Recognition of a PaaI family thioesterase by a nanobody

The target, a PaaI family thioesterase from a Rhodocyclaceae bacterium: MHLIRASMPVIEHGRTEIHVPHWDGVEQQHGFVHGGVVGMIADSAAGYAAMTVVPATASVLTVEYKMNLVAPADGEKLIARGSVLRPGRTLIVTRAEVFAVTDTRETLCALMQQTIMVMHGKAEK

The starting binder, a nanobody (VHH) of 119 residues: QVQLVESGGGLVQAGGSLRLSCAASGSTRSIYAIGWYRQAPGKQRELVAAIKIGGRTEYADSVKGRFTISRDNAKNTVYLQMNSLKPGDTAVYYCNLAQLLFGGRADYWGQGTQVTVSS

Here is the predicted structure of the unmutated complex.
Amino acid sequence: MHLIRASMPVIEHGRTEIHVPHWDGVEQQHGFVHGGVVGMIADSAAGYAAMTVVPATASVLTVEYKMNLVAPADGEKLIARGSVLRPGRTLIVTRAEVFAVTDTRETLCALMQQTIMVMHGKAEK
Amino acid sequence: QVQLVESGGGLVQAGGSLRLSCAASGSTRSIYAIGWYRQAPGKQRELVAAIKIGGRTEYADSVKGRFTISRDNAKNTVYLQMNSLKPGDTAVYYCNLAQLLFGGRADYWGQGTQVTVSS
């Protein structure tokens, strides 16, 4: 995440936001943000949202996801919004939405649903 | 980077009280949990109390009703009020901050403060 200049300005119970500025290092041909970057921030936003609803000693692991790329990632930055759809002791269902942002306009460019497994254990390790 | 400084440990007689403080400094964004762990000689480090994002608290069963965790957001400080102390509470108490960073969870630890409860 450091290499793409990502930040996480919003972290709340069951909800996160990851922001990535549009710059040369994340571009693909034709100046759009690379689909791999879109996928990475969607996965991270949803996974971190799940982290916020599990016990302090637990961690999470993505089991599966499906992503739909529905518009070009064309804007000044991307925002990935992760949310918990269904909490649980063992499995959590999450969603991520990725928006391309220009000035104040947001355009949905990707949608992801994930299944997250809760890994119970001590936070020390 | 995050730095945690504990204070308030010491020697106390059984039935007594202590209040631990943990001041956090540095890059404290994206915190999802902050709290206290303890480690007695010969034992594994265990969770004592934590405040999760949204204000929800967690306590070890062995301290419920006796210990209270609280946070002063303006001072970026977390406290552990320990009442009705027992010799079994003797341990080094560590402040922990769990931060969500890209690439996973990051845990930061203080140096620890000794709590000794005499009978």

The site comprised the target's N-terminal loop residues, including Met1, Met8 and Ile11, a helical stretch from Tyr48 to Val53, and the following loop through Thr57. The nanobody's CDR3 lay against Tyr48 and the N-terminal region, while CDR2 reached from Ile11 to Ala56. Numbering is sequential along each chain and follows no antibody scheme.

All structures and effects described here were predicted by computer, and binding was never measured. Each variant was compared with the template, the best design up to that point. Mutations always refer to the nanobody.

Ser30Phe/Leu100Lys/Gly104Leu altered CDR1 and CDR3. Leu100 had rested against the target's Met8, Ile11, Tyr48 and Met51, while the other two residues only grazed the surface. The modelled interaction was essentially unchanged, and the template stayed. In a shifted pose, Lys100 retained only target Met51, Phe30 reached Met1, and Leu104 found no lasting partner. New packing by the binder's Ile53 on the target helix may have offset the losses.

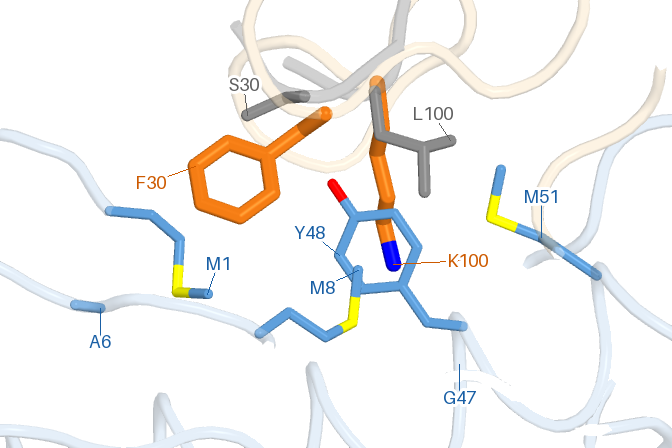
Leu100Lys and Ser30Phe near target Met1, Met8, Tyr48 and Met51, with the old binder laid onto the new pose; old side chains are gray, new ones orange and target residues blue. Here and below, any dashes link polar atoms that lie close in one sampled model; the discussion ignores those that don't recur across predictions.

Leu100Ile/Phe102Leu exchanged two hydrophobic CDR3 residues. Beside Leu100, Phe102 had covered the target's Met1, Ala6, Ser7, Met8, Ile18 and Tyr48. The pair was computed to be neutral and was not kept. Ile100 lost target Ile11, and Leu102 preserved most of the packing while meeting Tyr48 through a backbone hydrogen bond. An aromatic ring therefore seemed dispensable at 102.

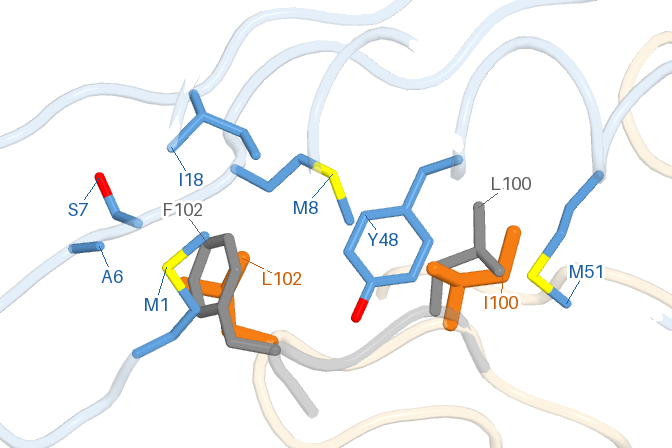
Phe102Leu and Leu100Ile beside target Met1, Met8, Ile18, Tyr48 and Met51.

Phe102Pro replaced the same phenylalanine, with its contacts to the target's N-terminal region and Tyr48, on its own. The modelled interaction got stronger, and this variant became the template. Pro102 gave up target Ile18 but still packed against Met1, Ala6, Ser7 and Met8. Its backbone bonded to Tyr48, whereas that of the binder's Leu101 no longer did. Since leucine had made similar contacts without benefit in the preceding pair, the gain may have come from proline restraining the loop in a suitable shape.

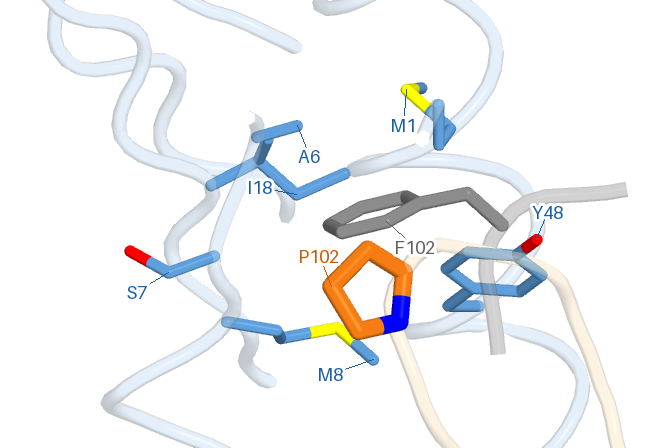
Phe102Pro among target Met1, Ala6, Ser7, Met8, Ile18 and Tyr48.

Leu101Ser/Gly103Glu/Asp107Phe changed three CDR3 residues with only marginal contacts, Gly103 lying near the target's Met1 and Tyr48. The computed effect was negligible, so the template stood. Glu103 packed against target Met1 and His2 and bonded to the His2 backbone, Phe107 met Ala123, and Ser101 remained peripheral. The binder's Leu100 lost target Met51, which perhaps cancelled these additions.

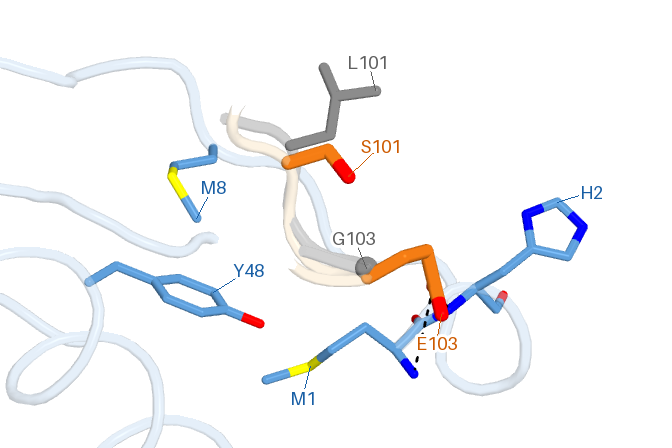
Gly103Glu and Leu101Ser near target Met1, His2, Met8 and Tyr48.

Ser30Gly/Arg105Tyr removed a serine that brushed the target's Met8 and Ile11, and an arginine bonded to the backbone of its Ala56. The modelled interaction held level, and neither mutation was retained. Tyr105 packed on target Met51 and Lys122 and hydrogen-bonded to the latter, but the binder's Tyr32 lost a bond to the Met51 backbone. One set of contacts had apparently been traded for another.

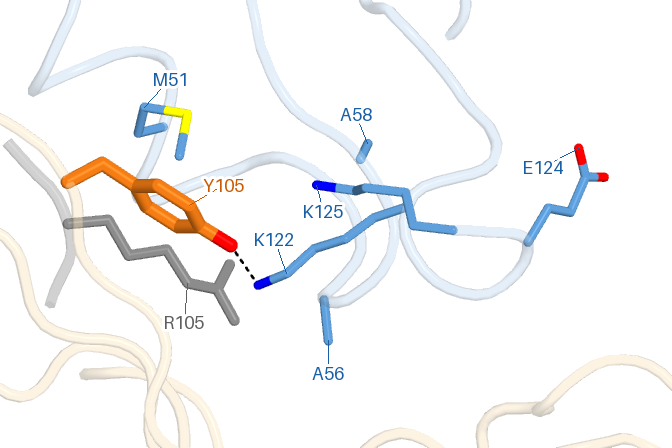
Arg105Tyr with target Met51, Ala56, Ala58 and Lys122.

Tyr32Arg/Leu100Pro changed two neighbors of the target's Met51. Tyr32 in CDR1 had packed on it and bonded to its backbone, and Leu100 had bridged it to Met8, Ile11 and Tyr48. This combination was computed to be unfavorable and was discarded. Arg32 bonded to the backbone of target Pro55 and Ala58, but the pose moved. Pro100 no longer reached target Met8 or Ile11, and Pro102 left Met1, Ala6 and Ser7. Loosening from the N-terminal region was a plausible cause, attributable to neither mutation alone.

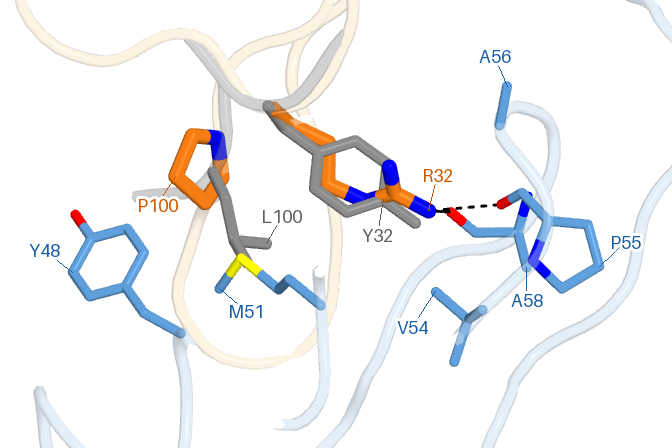
Tyr32Arg and Leu100Pro near target Tyr48, Met51, Pro55 and Ala58, with the old binder laid onto the new pose.

Glu58Phe/Leu101Val/Arg105Tyr replaced the loosely engaged Leu101 and two residues bonded to the backbone of target Ala56. Glu58, in CDR2, had also packed against the target's Pro55 and Ala56. The modelled interaction became much weaker, and the variant was dropped. No reliable placement of the nanobody emerged, so its contacts could not be read. Tyr105 and a different substitution at 101 had been tolerated earlier, casting suspicion on Phe58, whose ring cannot replace a carboxylate's hydrogen bonding. The combination could also have been responsible.

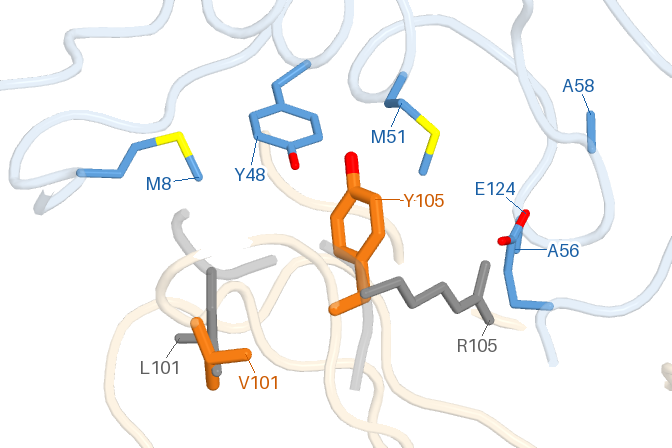
Arg105Tyr and Leu101Val near target Met8, Tyr48, Met51 and Ala56, with the variant laid onto the earlier design's pose.

Ile53Ala/Gly103Ala/Gly104Ser shortened a CDR2 side chain that lay against the target's Ile11, Glu12 and Thr52, and replaced two glycines near its Tyr48. The set was computed to be strongly unfavorable and was not adopted. Ala53 held only target Ile11, Ala103 touched Met1, and Ser104 preserved a backbone bond to Tyr48, although Pro102 lost its own. Reduced packing at 53, or strain in a loop deprived of two flexible glycines, could have explained the decline.

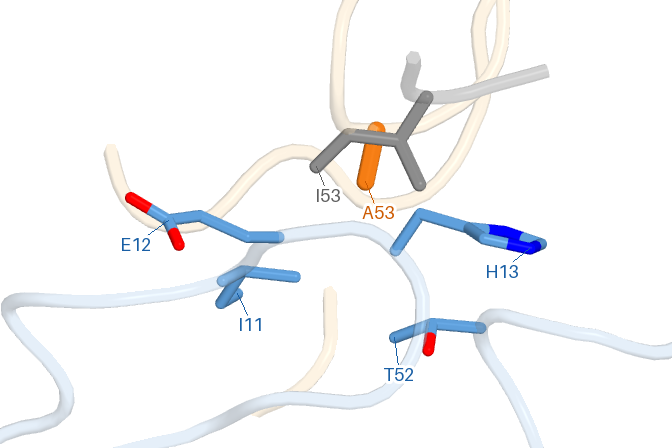
Ile53Ala facing target Ile11, Glu12, His13 and Thr52.

Ser30Asn/Gly103Asp put short polar side chains at two lightly engaged positions, one near the target's Met8 and Ile11, the other near its Met1. The change was computed to be favorable, and both mutations entered the template. Asn30 bonded to the backbone of target Met8 and packed on Ile11, while Asp103 lay against Met1 and His2 and bonded to the backbone of both. Exposed loop backbone offers free hydrogen-bonding groups, and satisfying them without sacrificing other contacts probably helped. The two contributions were not separated.

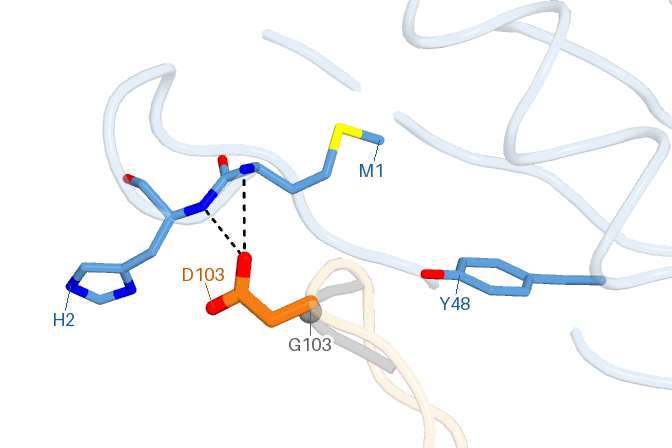
Gly103Asp beside target Met1, His2 and Tyr48.

Asp103Phe then exchanged that partner of target Met1 and His2 for an aromatic residue. The modelled interaction weakened sharply, and aspartate was retained. Phe103 made no persistent contact, Pro102 left target Ala6, and the binder's Tyr32 and Lys52 lost bonds to the backbone of target Met51. This single mutation suggested that the target's N-terminus suited a compact polar partner far better than a bulky nonpolar one.

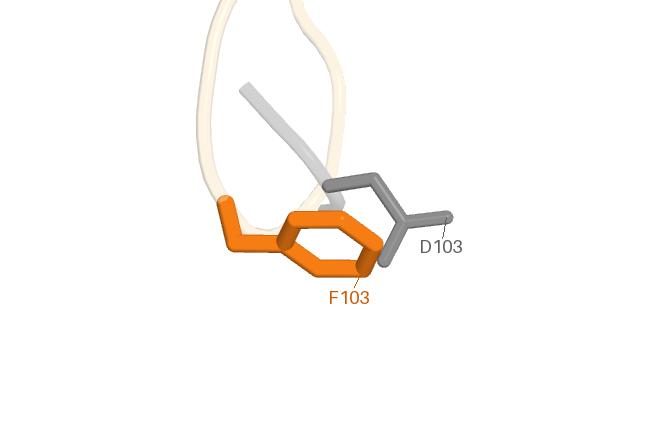
Asp103Phe, with the old binder laid onto the new pose and no target residue close enough to be drawn.

Lys52His/Ile53Val/Arg105Ala trimmed three side chains. Lys52 had bonded to the backbone of the target's Met51, Thr52 and Val54, Ile53 had packed on its Ile11 and Thr52, and Arg105 had contacted its Met51 and Ala56. The modelled interaction grew stronger, making this the new template. His52 simply rested on target Ala56, the binder's Val53 covered target Ile11, Glu12 and Thr52, and Ala105 scarcely touched. The binder's Arg56 moved from target His13 to bond with the Val54 backbone. With several hydrogen bonds lost, the contacts did not readily explain the gain.

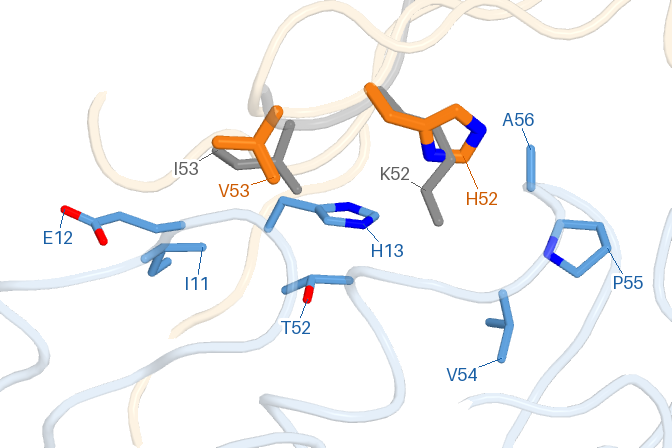
Lys52His and Ile53Val against target Ile11, Glu12, Thr52, Val54 and Ala56.

Arg56Lys/Pro102Thr/Asp103Glu altered that arginine, which also packed on the target's Val53, and the two CDR3 residues holding its N-terminal region. The result was computed to be unfavorable, and the template was kept. Thr102 reproduced the proline's contacts, but Lys56 had no stable partner and Glu103 lost the bonds to target Met1 and His2. Conserving charge was evidently insufficient. Because glutamate had reached His2 in an earlier variant, its extra length alone was an incomplete explanation, and loss of proline's rigidity may have contributed.

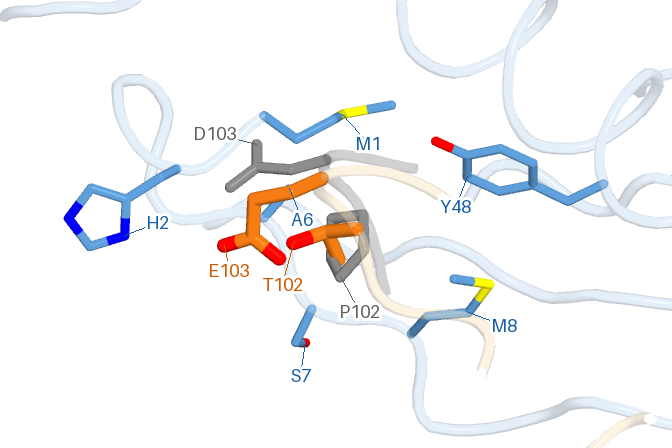
Pro102Thr and Asp103Glu near target Met1, His2, Ala6, Met8 and Tyr48.

Gly55Ser changed a CDR2 residue that had no regular contact with the target. The modelled interaction remained about the same, and glycine stayed. Ser55 was equally uninvolved, which probably accounted for the tolerance, although the binder's Val53 gained a contact with target His13.

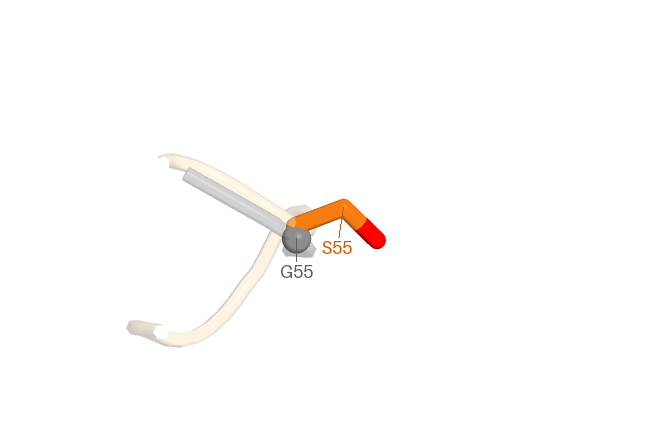
Gly55Ser, with no target residue close enough to be drawn.

Leu100Tyr enlarged the side chain seated among the target's Met8, Ile11, Tyr48 and Met51. It was computed to be highly unfavorable and was rejected. Tyr100 bonded to target Asp43 and packed on Gly47, Tyr48 and Met51, but the nanobody shifted, and both Tyr100 and Asn30 lost Met8 and Ile11. Even a new salt bridge from the binder's Asp107 to target Lys122 did not compensate. The ring was probably too bulky for the space that leucine had occupied.

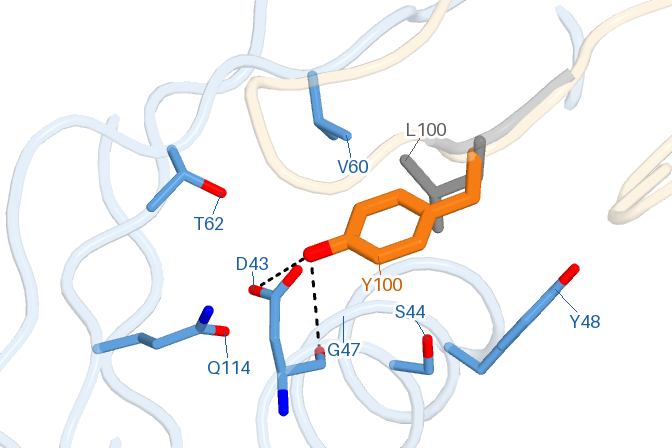
Leu100Tyr near target Asp43, Gly47 and Tyr48, with the old binder laid onto the new pose.

Tyr32Lys/Asp107Asn replaced a tyrosine resting on the target's Met51 and an aspartate at the fringe near its Lys125. No appreciable change was computed, and the template remained. Lys32 still packed on target Met51, presumably through its aliphatic stem, and Asn107 added a bond to the Glu124 backbone without evident benefit.

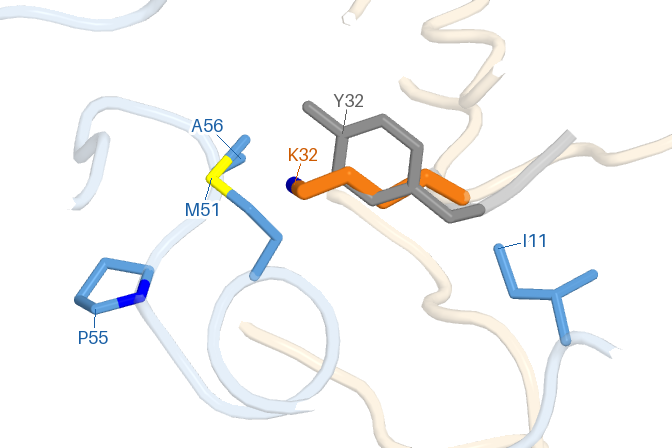
Tyr32Lys near target Ile11, Met51, Pro55 and Ala56.

The best design overall carried Ser30Asn/Lys52His/Ile53Val/Phe102Pro/Gly103Asp/Arg105Ala. Its interface was predicted with confidence, and its modelled interaction was much stronger than that of the starting nanobody.

Its sequence: QVQLVESGGGLVQAGGSLRLSCAASGSTRNIYAIGWYRQAPGKQRELVAAIHVGGRTEYADSVKGRFTISRDNAKNTVYLQMNSLKPGDTAVYYCNLAQLLPDGAADYWGQGTQVTVSS

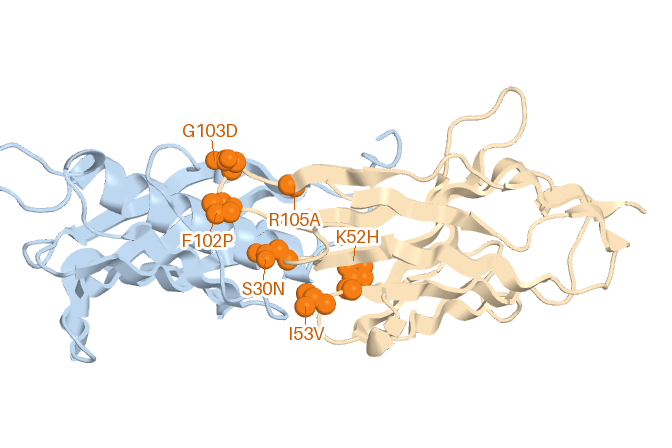
The final complex, with the target pale blue, the binder pale orange and the side chains that differ from the start as orange spheres.

The predictions favored a nonpolar center bordered by hydrogen bonds to the target's backbone. At the center were binder Leu100 against target Met8, Ile11, Tyr48 and Met51, a branched aliphatic residue at binder position 53 against target Ile11 and Thr52, and binder Pro102 against target Met1 and Ala6 to Met8. The backbone at binder positions 102 and 104 bonded to target Tyr48. At the border, the preferred design paired binder Asp103 with target Met1 and His2, Asn30 with Met8, Arg56 with Val54, and Glu58 with Ala56. Binder positions 32, 55, 105 and 107 appeared more permissive.

The clearest things to avoid, according to the predictions, were tyrosine at 100 and phenylalanine at 103, each very costly on its own. Proline at 100, alanine at 53, phenylalanine at 58 and lysine at 56 were suspect, but were seen only alongside other mutations.